User: The target is a prophage protein from Enterobacterales.

Target sequence: MSENNRMTNVPEFLGDLDAGVFMNKISAALNNVALGTDMNGGTGEVHLVFKFVQIDDGRLEVQHKLKMITPTKRGKKSEEDTTKTPMWVGKGGKMTLLPEDQGQLFGIDGSVDGKLKAVK

Starting nanobody, numbered sequentially along the chain: QVQLVESGGGSVQPGESLRLSCQASGRISRVYATAWYRQAPGKQRELVARISGSGYPTYGDSAWGRFTISRDNTRNTVYLQMTSLNVEDTAVYYCNGLFALPSDRSEIYDYWGRGTQVTVSS

Computed backbone of the complex, before any changes:
């Protein structure tokens, strides 16, 4: 296995956004736009936009926009929604919900408080 | 306040199966991911399986083809079905959760259970 396996796994990345809510919204948008286009003709569109905003060293807020343009009997309907997910940037630019652990922190001591932190 | 409790560990013979359960309790606003890790004596903790909030599974090298992660949202529980177990699978298995809390929806926190022992011996 190559050390170059640092490429983004797109299904995993999309599934992490807004705890899976974004992916569910994409599914619904595709169905709705496809149905509207089939029923009314014309051109439908679904737009995905990802903005990357630094919020700390090695940490980004991924702002993910979903826009739908759906043909209607009278013209077109446009809807959009933006949600956000904080992510850490690892080597090579792969984003994760937690920082990559380059040396494992072993903190299990019988405590159940879950103090292995996302903050570095 | 948030707790993860593992169950289903035990001793089995090579070739047998076990099902581990991880139940989360406490106030959670979003479940971003739940995962199973394991640590054998003298070894580093390694990822076994991870399931995202969307239900997308990811497996570590040691688990592919033999283990299955799944989630039951009605019971707030994540399972690890382990089949074709061998002695190298002997380890403490830990549940890990990546959650947002109602008090701070802009942050993701990680939580760990205390672990459950799996022993495979003939």
């Amino acid at each position: 296995m190559s050390e170059n396996n640092r490429m983004t796994n797109v299904p995993e990345f999309l599934g992490d956004l807004d705890a899976g809510v974004f992916m569910n919204k994409i599914s619904a948008a595709l169905n709705n736009v496809a149905l509207g286009t089939d029923m009314n003709g014309g051109t439908g569109e679904v737009h995905l936009v990802f903005k990357f905003v630094q919020i700390d060293d090695g940490r980004l807020e991924v702002q993910h926009k979903l826009k739908m343009i759906t043909p209607t009997k009278r013209g077109k309907k446009s809807e959009e929604d933006t949600t956000k997910t904080p992510m850490w940037v690892g080597k090579g630019g792969k984003m994760t919900l937690l920082p990559e652990d380059q040396g494992q922190l072993f903190g299990i001591d019988g405590s159940v408080d879950g103090k292995l932190k996302a903050v570095k | 306040q948030v707790q993860l409790v593992e169950s289903g560990g035990g001793s089995v013979q090579p070739g047998e199966s076990l099902r581990l359960s991880c139940q989360a309790s406490g106030r959670i606003s979003r479940v971003y991911a739940t995962a199973w890790y394991r640590q054998a004596p003298g070894k580093q903790r390694e990822l076994v399986a991870r399931i995202s909030g969307s239900g997308y599974p990811t497996y570590g090298d040691s688990a592919w083809g033999r283990f299955t992660i799944s989630r039951d949202n009605t019971r707030n529980t994540v399972y690890l079905q382990m089949t074709s177990l061998n002695v190298e699978d002997t380890a403490v298995y830990y549940c890990n959760g990546l959650f947002a809390l109602p008090s701070d929806r802009s942050e993701i926190y990680d939580y760990w259970g205390r672990g459950t022992q799996v022993t495979v011996s003939s």

Model: All structures and outcomes here are computed rather than measured, with each effect resting on how a prediction rates the interface.

User: What does Tyr32Arg do in CDR1?

Model: The modelled interface deteriorates sharply. The binder's Tyr32 lies against target Asp18, Ala19 and Leu97, whereas the mutant has no reliable pose. A flexible, charged arginine is probably a poor replacement for a flat ring on this partly nonpolar patch. The starting design remains the template.

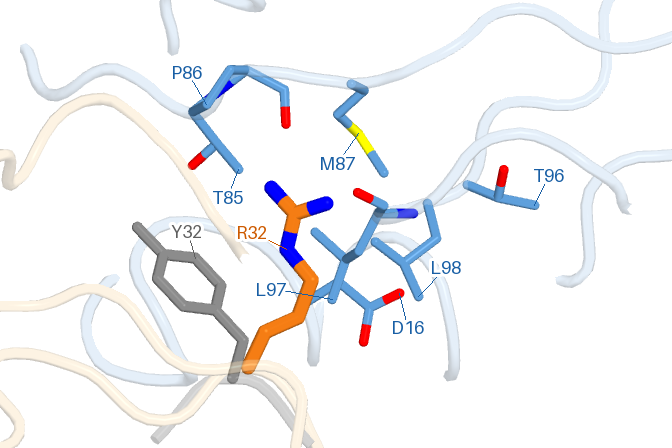
Tyr32Arg is overlaid on the template's pose near target Asp16, Thr85 and Leu97, with the old side chain gray, the new one orange and target residues blue. These views use one predicted model apiece and draw its polar contacts as dashes; the text counts only contacts that most of the models share.

User: And Gly53Leu in CDR2?

Model: It comes out far behind in the prediction and is dropped. The binder's Gly53 only grazes target Gly15, Ala19 and Gly20, and with leucine no dependable pose emerges. There may be little room for a side chain here, or the loop may need glycine's flexibility.

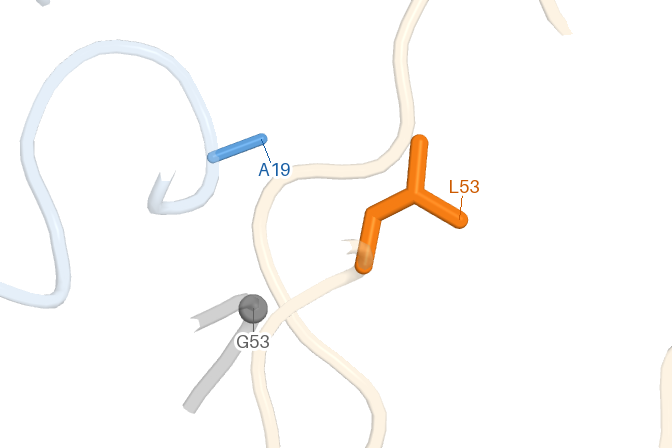
Gly53Leu is shown beside target Ala19.

User: How do Arg30Tyr and Tyr32Ile fare together?

Model: This mutant underperforms badly in silico, so the template stands. The binder's Arg30 forms a salt bridge with target Asp18 and rests on Ala19. The pair removes both that positive charge and the ring at position 32, and the placement becomes uncertain. Either loss could be responsible.

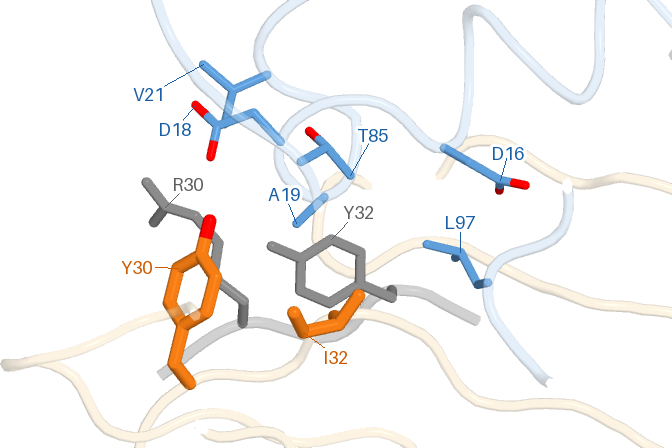
Arg30Tyr and Tyr32Ile appear with target Asp18, Ala19, Val21 and Leu97.

User: What about Ile108Val in CDR3?

Model: It is predicted to weaken binding and is not kept. The binder's Ile108 sits against target Pro86 and Leu97. Valine is similarly nonpolar and just one methyl group smaller, but the mutant has no trustworthy pose, so the cause is unclear.

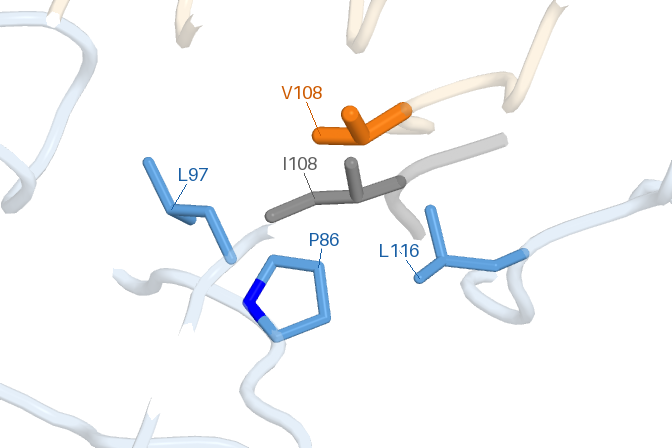
Ile108Val is drawn with target Pro86, Leu97 and Leu116.

User: What happens with Ser52Val in CDR2 plus Asp110Pro in CDR3?

Model: The modelled interface improves, and this mutant becomes the template. The binder's Ser52 hardly reaches target Gly15 and Asp16, while valine settles against both. Proline keeps the aspartate's contact with target Leu98, removing a charge beside a nonpolar residue.

The pose also shifts: binder Arg30 gains a hydrogen bond to the backbone of target Asp18, binder Thr58 meets target Glu12, and binder Ile108 leaves target Leu97. Neither substitution can be credited alone.

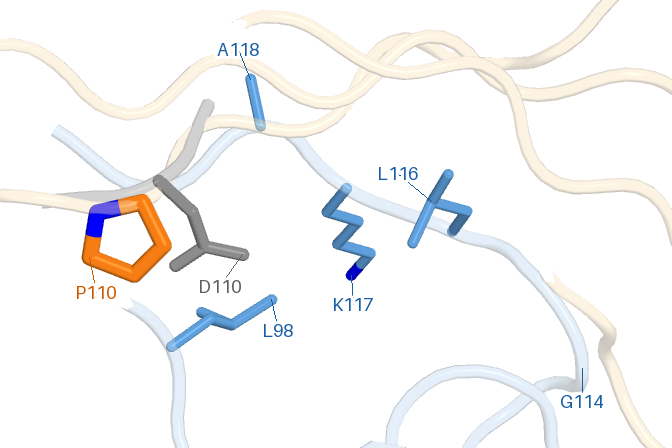
Asp110Pro is shown among target Leu98, Gly114 and Leu116.

User: Next is Pro57Ile in CDR2.

Model: It outperforms the template in silico and is carried forward. Neither side chain touches the target consistently, and binder Thr58 loses its contact with target Glu12, so the contacts do not explain the gain. Replacing a rigid proline may let the loop settle differently.

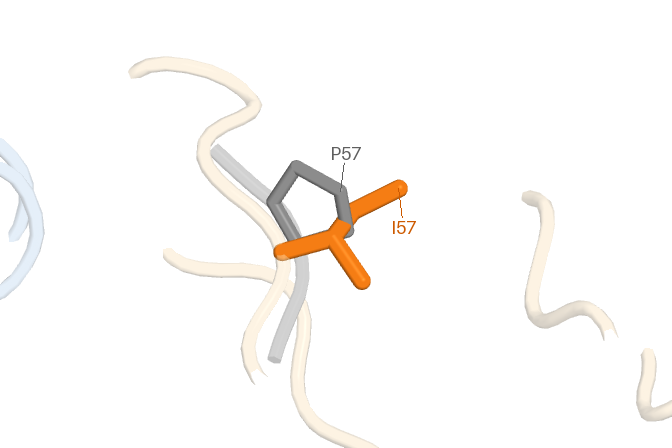
Pro57Ile is shown with no target residue near enough to draw.

User: What does Val52His do?

Model: It is predicted to strengthen binding, and the template takes on the histidine. Valine leans on target Gly15 and Asp16, while histidine lies against Glu12 and hydrogen-bonds to Asp16. A polar ring plausibly suits this acidic helix better than a hydrocarbon does.

As the pose adjusts, binder Arg30 reaches target Val21 and binder Tyr56 hydrogen-bonds to target Asn9. The gain comes even though binder Arg50 loses its salt bridges to target Glu12 and Asp16, and binder Ser54 its backbone hydrogen bond to target Gly15.

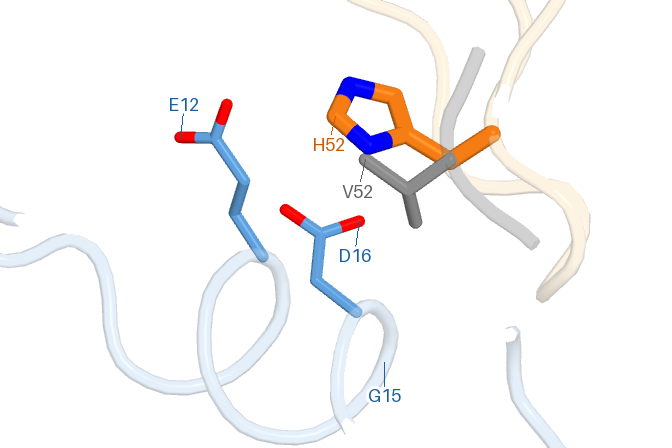
Val52His is drawn beside target Glu12, Gly15 and Asp16.

User: How about Gly53Asp?

Model: The mutant falls far behind in the prediction and is discarded. The binder's glycine just brushes target Ala19, and aspartate leaves no credible pose. As with leucine, crowding or lost flexibility is a likely cause, and a negative charge near target Asp18 could add to it.

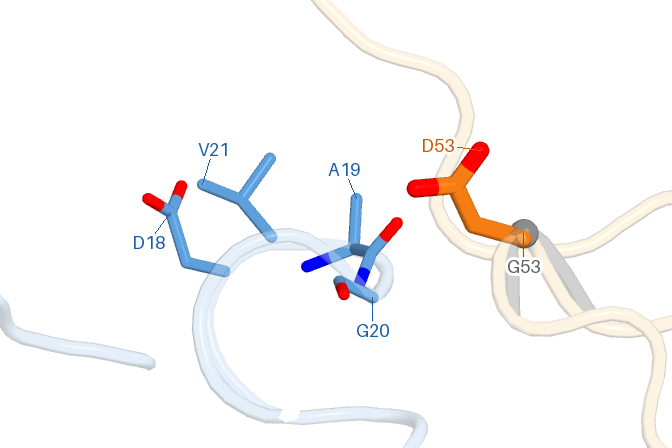
Gly53Asp is overlaid on the template's pose near target Asp18, Ala19, Gly20 and Val21.

User: And Arg30Tyr combined with Gly53Phe?

Model: The modelled interface deteriorates greatly, leaving the template unchanged. Binder Arg30 gives up its salt bridge with target Asp18 and its packing on Ala19 and Val21, and both new rings merely skim Ala19.

In the shifted pose, binder Tyr32 hydrogen-bonds to the target backbone at Asp16, Asp18 and Ala19. However, binder His52, Ser54 and Tyr56 lose their respective contacts with target Glu12, Gly15 and Asn9. CDR2 seems to be dislodged, though the blame cannot be divided between the substitutions.

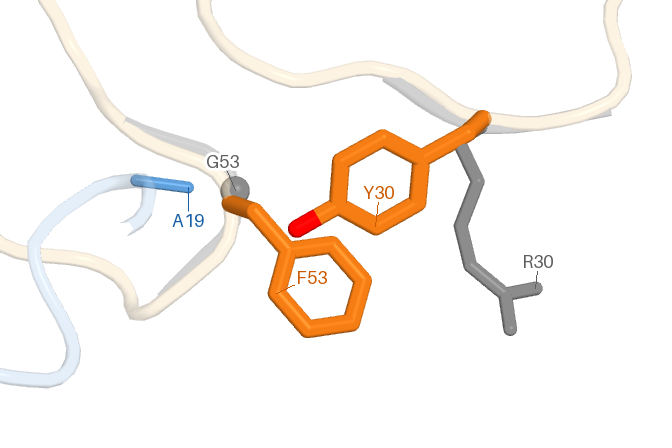
Arg30Tyr and Gly53Phe are shown near target Ala19, with the old binder laid onto the new pose.

User: What is the effect of Ser54Ala in CDR2?

Model: It underperforms by a wide margin in silico and is set aside. The binder's serine rests on target Gly15, whereas alanine meets Gly20 in an altered pose, and binder Arg30 loses target Val21. Only a hydroxyl is removed, which suggests that this group helps seat the loop.

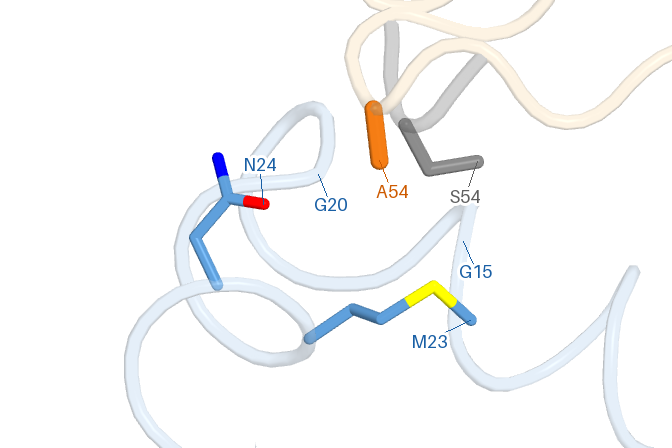
Ser54Ala appears with target Gly15, Gly20, Met23 and Asn24.

User: What about Val31Glu in CDR1?

Model: The prediction is essentially unchanged, and the template keeps valine. Both side chains make only glancing contact with target Ala19, so this position is probably exposed enough to tolerate a charge.

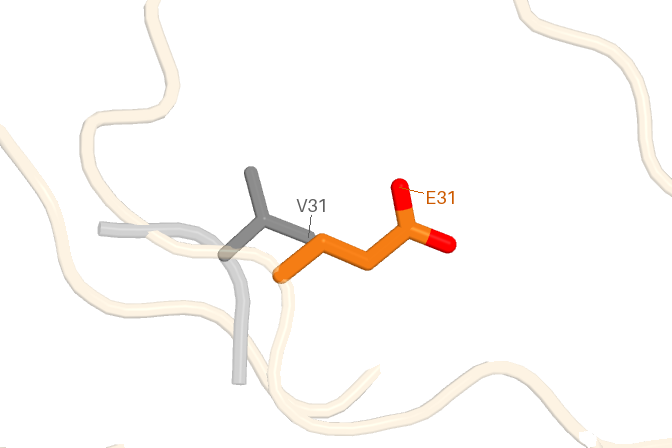
Val31Glu is shown with no target residue within drawing range.

User: How do Thr58His in CDR2 and Glu107His in CDR3 do together?

Model: They come out far behind in the prediction, and neither is kept. Binder His58 packs against target Glu12, which threonine scarcely touches, but His107 loses the glutamate's salt bridge with target Arg59.

The pose moves, and binder Arg50 regains its salt bridge to target Glu12, while binder Arg30 and His52 hydrogen-bond to the backbone of target Asp18 and Gly15, respectively. Meanwhile, binder Arg30 slips off target Ala19 and Val21, and binder Tyr32 off target Leu97. Losing the charge pair at position 107 is a plausible cause, but that substitution is not tested alone.

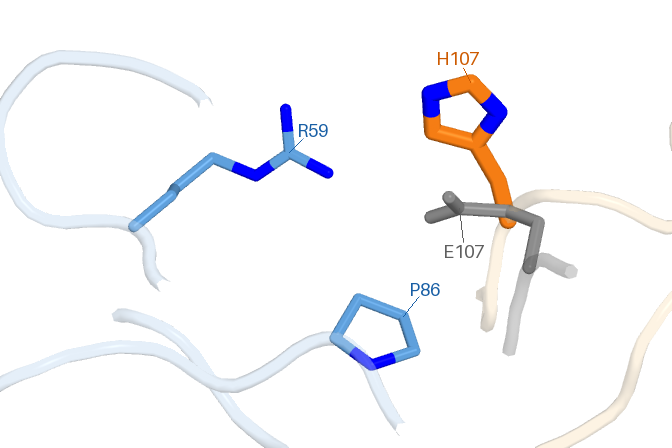
Glu107His is drawn with target Arg59 and Pro86.

User: What does Ile108Pro do?

Model: It is about level with the template in silico, so isoleucine stays. Proline preserves the contact with target Pro86, and a shift in pose brings binder Ser106 against target Lys84. Since proline is tolerated here, size alone is unlikely to explain the valine result in the earlier template.

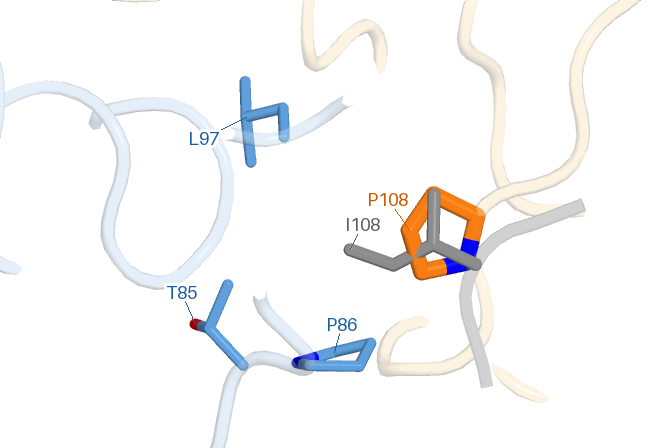
Ile108Pro is shown near target Thr85, Pro86 and Leu97.

User: And Pro110Phe?

Model: The modelled interface improves, making this mutant the template. The binder's proline by now has only marginal contact with target Leu98. Phenylalanine packs against target Leu105 and the loop of Asp113, Gly114, Lys115 and Leu116, and its backbone hydrogen-bonds to that of Gly114. The large ring likely fills a space between the leucines that proline cannot.

With the accompanying shift, binder Tyr37 meets target Phe106, binder Tyr111 meets target Asp113, and binder Trp112 hydrogen-bonds to the backbone of target Leu105. The binder's Leu98 loses contact with target Leu97.

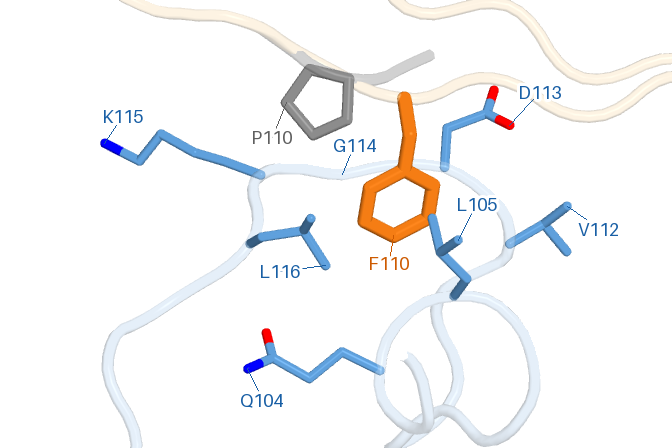
Pro110Phe is drawn with target Leu105 and the stretch from Val112 to Leu116.

User: What happens with Ser106Arg in CDR3?

Model: Predicted binding stays about the same, and the substitution is not adopted. The binder's serine hardly touches target Pro86, while arginine forms a salt bridge with target Glu61. The cost of pulling charges out of water and fixing a long side chain may offset the attraction.

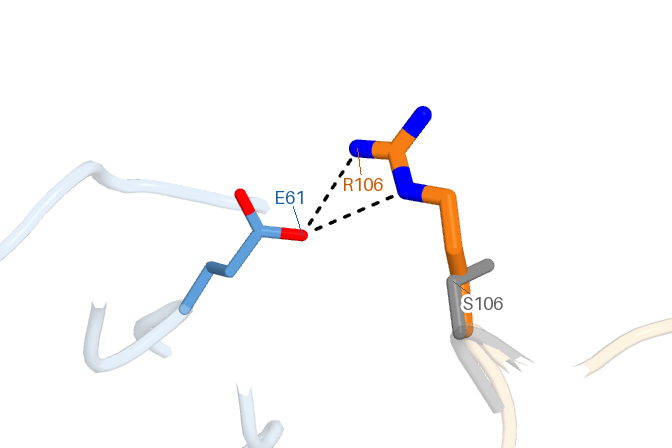
Ser106Arg is shown beside target Glu61.

User: Which design is best overall?

Model: It is the template carrying Ser52His, Pro57Ile and Asp110Phe relative to the start. It comes out far ahead of the starting nanobody in the prediction, and its interface is modelled with confidence.

Final sequence: QVQLVESGGGSVQPGESLRLSCQASGRISRVYATAWYRQAPGKQRELVARIHGSGYITYGDSAWGRFTISRDNTRNTVYLQMTSLNVEDTAVYYCNGLFALPSDRSEIYFYWGRGTQVTVSS

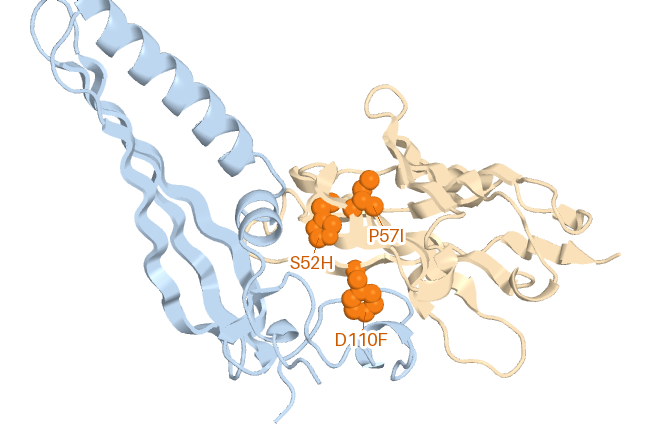
The whole final complex shows the target in pale blue, the binder in pale orange and the side chains that differ from the start as orange spheres.

User: What does this target want from a binder?

Model: In CDR1, the predictions favor a positive Arg30 facing target Asp18, and an aromatic Tyr32 over target Ala19 and Leu97. In CDR2, they favor a hydrogen-bonding His52 at target Asp16, Gly53 and Ser54 next to the target helix, and Tyr56 reaching target Asn9. Binder Ile57 helps too, apparently indirectly.

In CDR3, they favor a large nonpolar ring at position 110 against target Leu105 and Leu116, with framework Tyr37, Arg45 and Trp112 around target Phe106. An acidic residue at binder position 107 pairs with target Arg59, and isoleucine or proline at binder position 108 covers target Pro86.

The predictions disfavor adding a side chain at binder position 53, removing the Ser54 hydroxyl, or putting arginine at 32 or valine at 108. Replacing binder Arg30 or Glu107 also looks risky, though that evidence comes only from paired substitutions. Extra charges at binder positions 31 and 106 bring no predicted gain, even when a salt bridge forms.